# A helical minibinder at the surface of RBAM_019500

The starting design is a 79-residue minibinder that lays its first two helices against a mostly helical patch of the UPF0346 protein RBAM_019500 from Bacillus velezensis. All structures here are modelled, and each verdict on binding is a prediction from them, not a measurement.

Target sequence: MKSFYHYLMKYRHPKPQDAISQFANQAYEDHGFPKTSSDYHELSSYLELSADYLETMATFDEAWEKYETEVHHA

Starting design: SRAAVKGRIEEAVKLLRQLFQAVQKLHPGDEEAKAQIMEQRKKHVDIRLFLKKLTDEEAGKAIEEIIATLEELLKKYAQ

Predicted complex (target, then binder):
Amino acid sequence: MKSFYHYLMKYRHPKPQDAISQFANQAYEDHGFPKTSSDYHELSSYLELSADYLETMATFDEAWEKYETEVHHA
Amino acid sequence: SRAAVKGRIEEAVKLLRQLFQAVQKLHPGDEEAKAQIMEQRKKHVDIRLFLKKLTDEEAGKAIEEIIATLEELLKKYAQ
């Protein structure tokens, strides 16, 4: 099963045009990111408390919904 | 409005981060303070997960209760 981090990395872009691409770029630079996690609450807790680069949790929730739909339910 | 509710949810996250940082710095080892933070964190996550099933009024009331509690905790623990 692909972790959320590895899924998110497909959105990295040298010229990010939306919030998810910006999130992917920033998470790539975040050495503390839980790279092997597939647990929503673990990831949400980390991002809420530690990811000051993420302006809104809505970006995470949107990216998570895409991950859940494409990886777990496909 | 739905946009106003989302803005207040983000304010709650900012308060949670601020409170967590203050407790870590000023009250290390205070497990009651940490438990209160985690309770409010869980409540706000429930709002985010059920937002589509809540009216703007229900979500707004719930998030304002969370914000009020976080502001009280900040007054108590951020000193």

From the binder's first helix, Glu10, Val13, Arg17 and Phe20 meet the target between Leu47 and Met57. From the second, Arg41, His44 and Arg48 converge on target Glu48, while the binder's Leu49 rests on target Tyr40 and its Lys52 pairs with target Glu65. Each round changes the template, meaning the best binder so far, and is judged against it.

## The second helix and the leucine contact

Round 1 changes arginine 41 to histidine. The arginine lies against target Ser45 and Glu48, forming a salt bridge with the latter. The change is predicted to be very harmful, and the binder finds no reliable placement. A shorter, mostly neutral histidine probably cannot replace that charge pair in this setting.

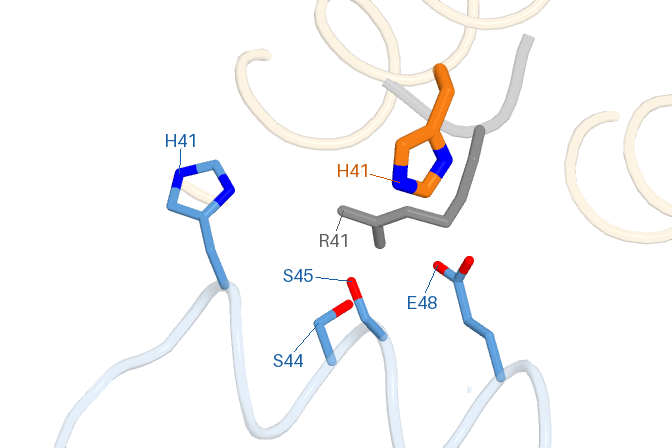
Arginine 41 (gray) to histidine (orange), with target His41, Ser44, Ser45 and Glu48 in blue. Dashes in these pictures mark polar contacts in a single prediction; the text counts only contacts that most of the models share.

Round 2 takes valine 45, which only grazes target Tyr40, His41, Ser44 and Glu48, to alanine. This is predicted to be harmless, with no gain, so the template stays. Alanine is similarly peripheral, though nearby Arg41 trades its salt bridge for a hydrogen bond to target His41.

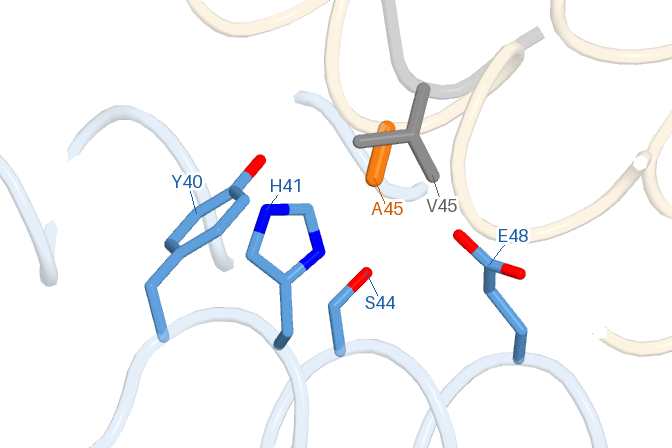
Valine 45 to alanine, beside target Tyr40, His41, Ser44 and Glu48.

Round 3 changes phenylalanine 20, resting on target Leu49, to tyrosine. The prediction is neutral, and phenylalanine stays. Tyrosine covers the same leucine, as expected of a similar ring, although Glu10 loses a hydrogen bond to target Thr56.

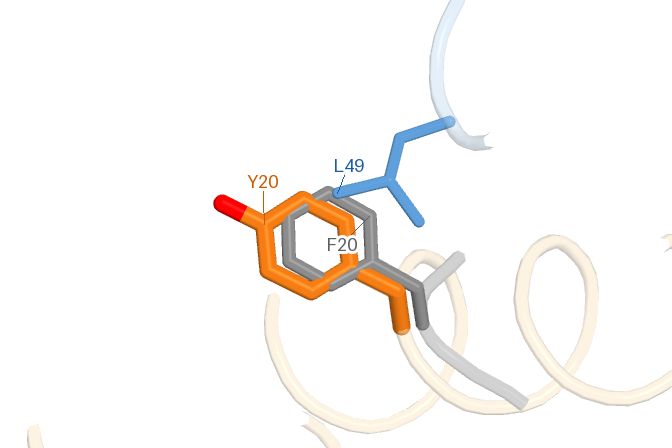
Phenylalanine 20 to tyrosine, with target Leu49.

## The target's loop and acidic side chains

In round 4, glutamate 10 goes to phenylalanine. The glutamate sits against target Thr56, hydrogen bonding to it and to the backbone of target Met57. This change is predicted to be harmful and leaves no dependable pose. The likely reason is that a phenyl ring cannot take over those polar interactions.

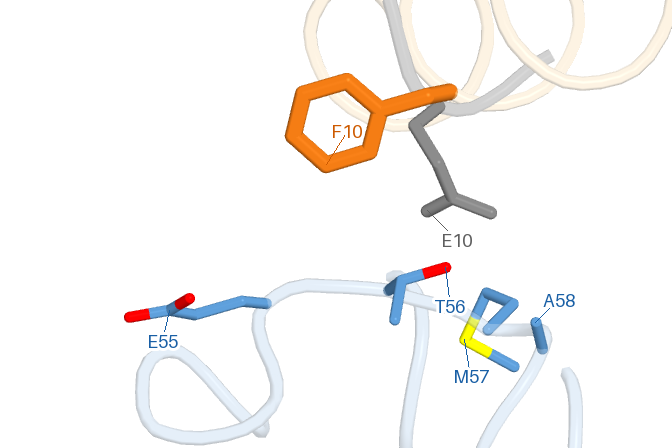
Glutamate 10 to phenylalanine, near target Glu55, Thr56, Met57 and Ala58.

Round 5 changes arginine 48 to lysine. On the target, this arginine hydrogen bonds to Tyr40 and Ser44, forms salt bridges with Glu48 and Asp61, and leans on Met57. Lysine is predicted to be very harmful, with no convincing complex to inspect. It keeps the charge, so the broad guanidinium group, which donates hydrogen bonds in several directions, is probably what matters.

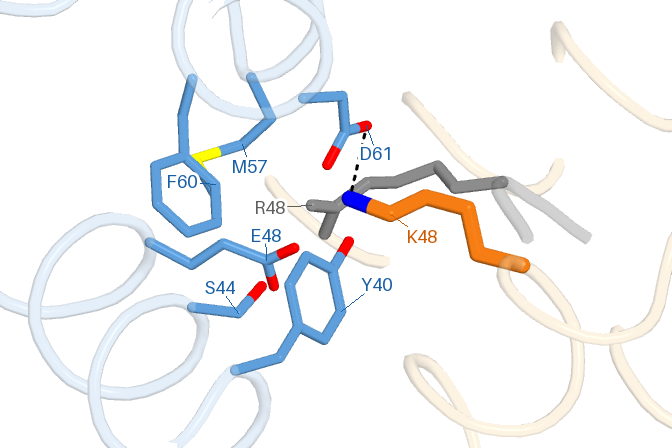
Arginine 48 to lysine, among target Tyr40, Ser44, Glu48, Met57, Phe60 and Asp61.

Round 6 combines valine 13 to serine, phenylalanine 20 to tyrosine and arginine 41 to histidine. On the target, the valine touches Glu48 and Met57, the phenylalanine Leu49, and the arginine Ser45 and Glu48. The set is predicted to be slightly harmful and is dropped. Tyr20 keeps the leucine contact, while Ser13, His41 and His44 all hydrogen bond to target Glu48. These donors may explain why histidine 41 costs less here than alone.

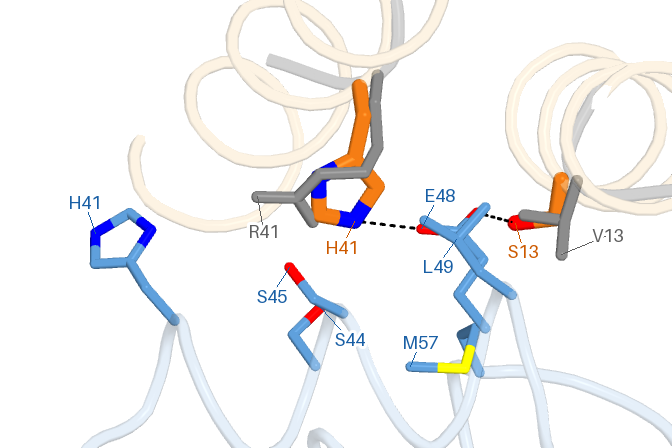
Arginine 41 to histidine and valine 13 to serine, with target Ser45, Glu48, Met57 and their neighbours.

Round 7 changes arginine 41 to lysine, histidine 44 to asparagine and lysine 52 to asparagine. The first two originally contact target Glu48, and the third pairs with target Glu65. Together the changes are predicted to be very harmful, and the pose becomes uncertain. Disturbed charge pairing is plausible, but no single change can be blamed.

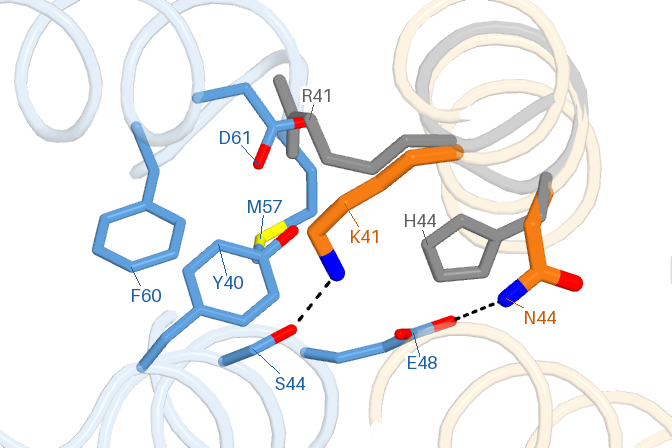
Arginine 41 to lysine and histidine 44 to asparagine, with the old binder laid onto the new pose near target Tyr40, Ser44, Glu48 and Asp61.

Round 8 takes lysine 52, the partner of target Glu65, to arginine. The predicted effect is harmful. Arginine makes no lasting contact with the target, which suggests that this salt bridge depends on geometry as well as charge.

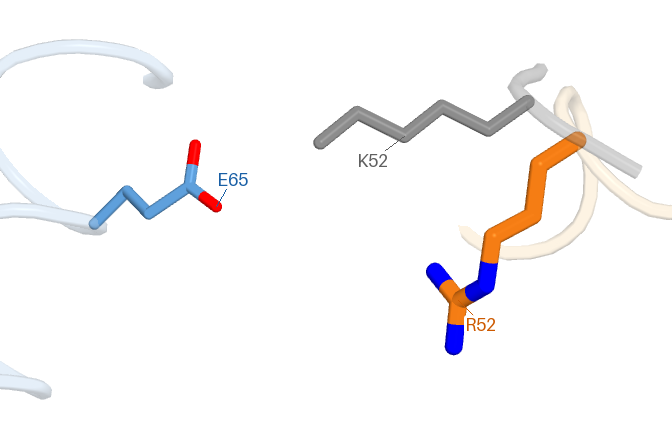
Lysine 52 to arginine, with target Glu65.

## Around target Glu48 and Leu49

Round 9, still on the starting design, combines valine 13 to serine, phenylalanine 20 to tyrosine and valine 45 to alanine. Val13 touches target Glu48 and Met57, Phe20 covers target Leu49, and Val45 skims the surface. The combination is predicted to be helpful and becomes the template.

Ser13 now hydrogen bonds to target Glu48, and Arg41 stops lying against that glutamate and bonds to target Ser45. Met38 joins Tyr20 on target Leu49 and Asp46 bonds to target His41, while Glu10 loses some contacts. Serine is a tempting explanation, since the other changes were neutral singly, but it is never tested alone.

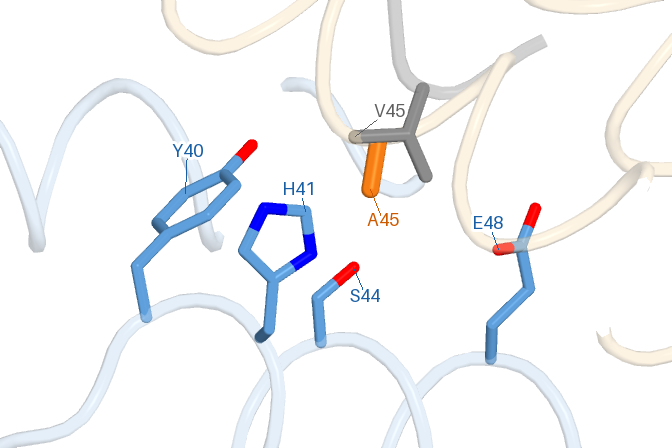
Valine 45 to alanine, one of this round's changes, with target Tyr40, His41, Ser44 and Glu48.

Round 10 changes tyrosine 20, on target Leu49, to valine. This is predicted to be harmless but no better, so tyrosine stays. Valine still reaches the leucine, suggesting that a ring is optional. At target Glu48, a salt bridge from Arg41 may offset lost hydrogen bonds from Ser13 and Arg17.

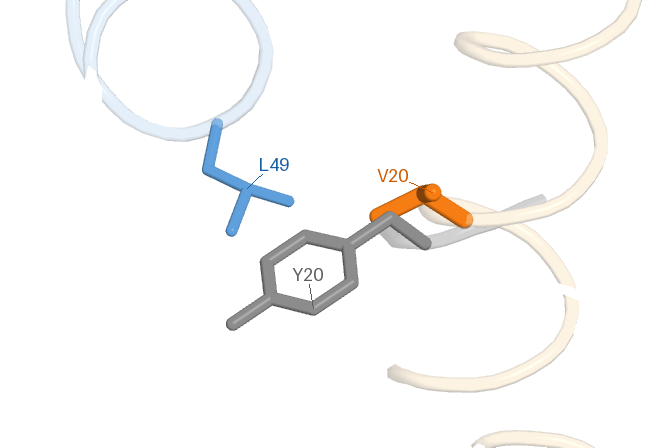
Tyrosine 20 to valine, with target Leu49.

In round 11, arginine 17 goes to lysine. The arginine lies along target Glu48 and hydrogen bonds to the target backbone there and at Leu54. Lysine is predicted to be helpful and is carried forward. It only brushes the glutamate, and both Ser13 and Arg41 lose hydrogen bonds, so the contacts do not explain the gain.

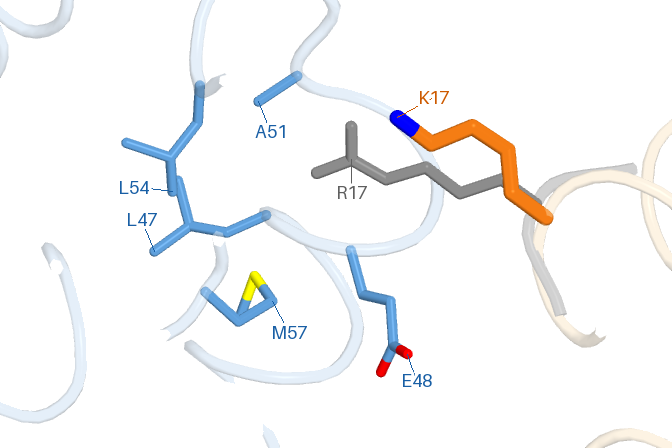
Arginine 17 to lysine, near target Leu47, Glu48, Ala51, Leu54 and Met57.

Round 12 changes arginine 41 to histidine on this template, where the arginine rests on target Ser45 and Leu49. The change is predicted to be very helpful and is kept. Histidine fits against target Ser44 and Ser45, hydrogen bonding to the former and to the backbone of the latter, and Ser13 regains its bond to target Glu48.

The contrast with round 1 probably comes from context. There, histidine displaces a salt bridge. Here the arginine has none to lose, and a compact polar ring may suit the two small serines better.

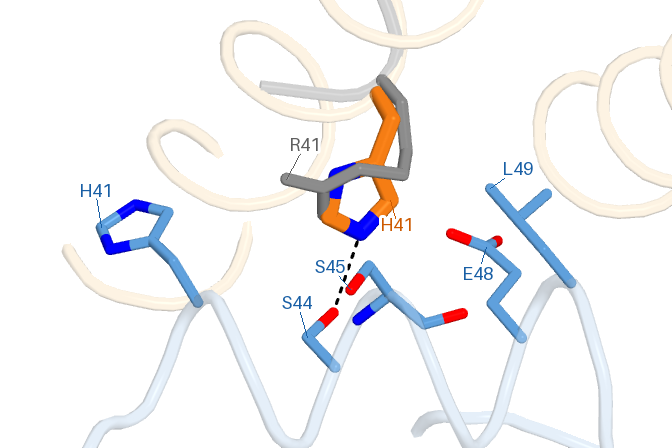
Arginine 41 to histidine, with target His41, Ser44, Ser45, Glu48 and Leu49.

## The third helix and the loop contact

Round 13 changes glutamate 57, a third-helix residue with no persistent target contact, to glutamine. It is predicted to make no real difference and is not kept. Glutamine likewise stays clear of the target.

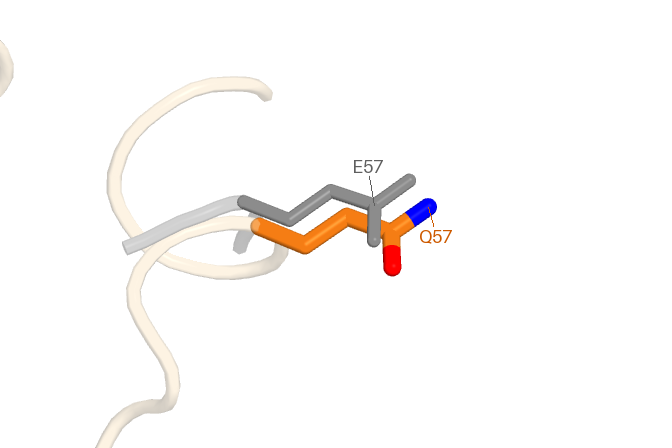
Glutamate 57 to glutamine, with no target residue near enough to draw.

Round 14 takes glutamate 10, still hydrogen bonded to target Thr56, to glycine. The prediction is that this is harmful. The contact disappears, and glycine may also loosen the helix. As with phenylalanine, losing the polar partner for the threonine is a likely cost.

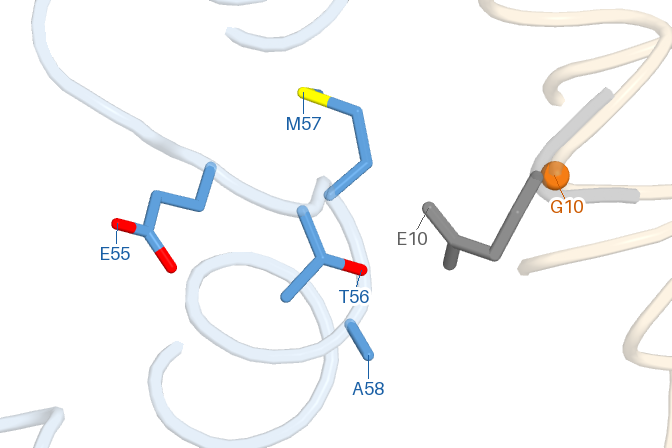
Glutamate 10 to glycine, near target Glu55, Thr56, Met57 and Ala58.

Round 15 combines glutamate 10 to tryptophan, tyrosine 20 to valine and aspartate 46 to histidine. The old residues meet target Thr56, Leu49 and His41, respectively. The set is predicted to be very harmful. Tryptophan lies on the threonine and bonds instead to the backbone of target Glu55. Val20 and His46 scarcely reach their partners, and Met38 leaves target Leu49. Several contacts weaken at once, so the cost cannot be assigned to one change.

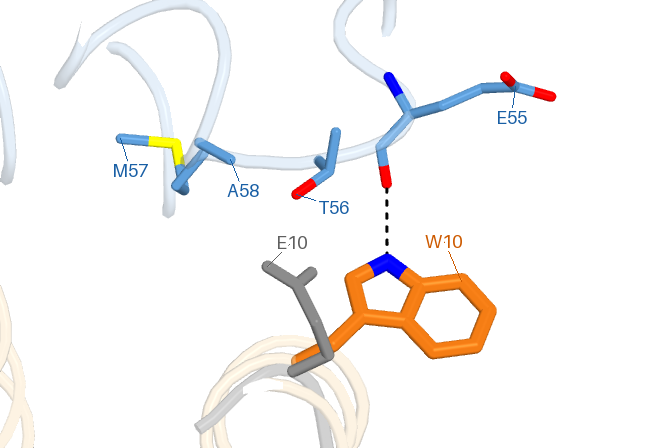
Glutamate 10 to tryptophan, near target Glu55, Thr56, Met57 and Ala58.

## Binder position 44, opposite target Glu48

Round 16 changes histidine 44, now only grazing target Glu48, to leucine. This is predicted to be slightly harmful, and histidine stays. Leucine hardly touches the glutamate either, and new packing by Leu16 and Asp46 brings no net benefit. A purely nonpolar side chain is probably a poor neighbour for a carboxylate.

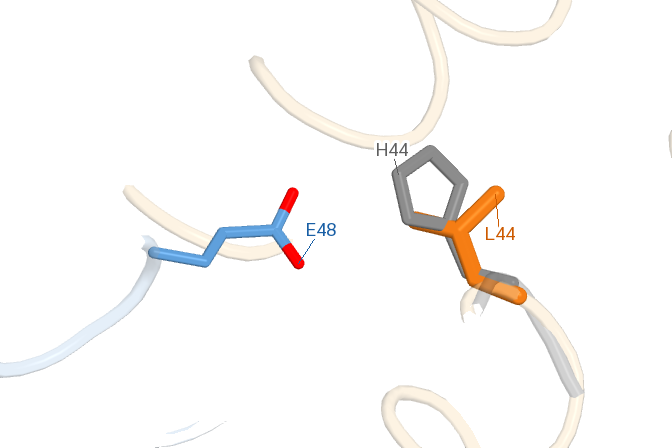
Histidine 44 to leucine, with target Glu48.

Round 17 changes histidine 44, with the same light touch on target Glu48, to tyrosine. The change is predicted to be slightly helpful and is kept. Tyrosine lies against the glutamate and hydrogen bonds to it, probably thanks to its longer reach and hydroxyl. The binder's His41 also bonds to that glutamate but gives up its bonds to the target serines, a trade that may limit the gain.

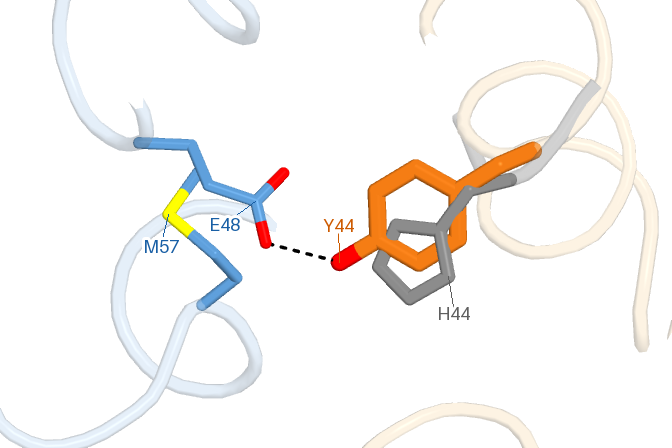
Histidine 44 to tyrosine, with target Glu48 and Met57.

## The whole interface

The best design comes from round 17 and is predicted to bind far better than the start. It differs by carrying Ser13, Lys17, Tyr20, His41, Tyr44 and Ala45.

Final design: SRAAVKGRIEEASKLLKQLYQAVQKLHPGDEEAKAQIMEQHKKYADIRLFLKKLTDEEAGKAIEEIIATLEELLKKYAQ

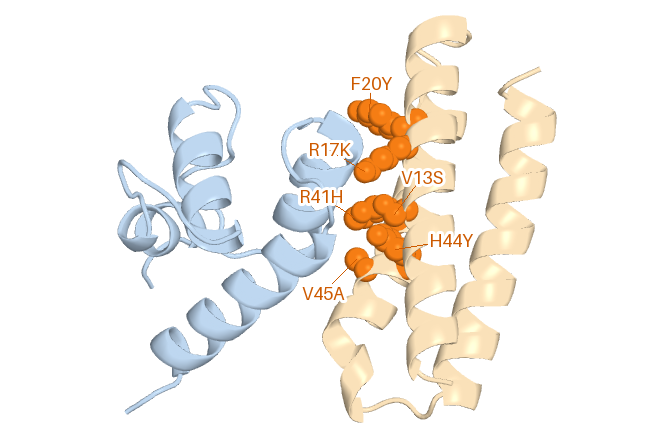
The final complex, with the target pale blue, the binder pale orange and side chains that differ from the start as orange spheres.

The predictions favor a binder that surrounds target Glu48 with hydrogen bond donors. Arginine at binder position 48 links that glutamate to target Tyr40, Ser44 and Asp61, and Ser13, His41 and Tyr44 complete the group, with lysine preferred to arginine at 17. Histidine at 41 is favored only in the later setting, where arginine there no longer forms a salt bridge.

Around this centre, the predictions favor glutamate at 10 for target Thr56, lysine at 52 for target Glu65, and a hydrophobic surface at 20 for target Leu49. Positions 45 and 57 tolerate the mild changes tried. The models argue against glycine or phenylalanine at 10 and, mildly, leucine at 44. They also warn against treating lysine and arginine as interchangeable, since positions 17, 48 and 52 each prefer one over the other.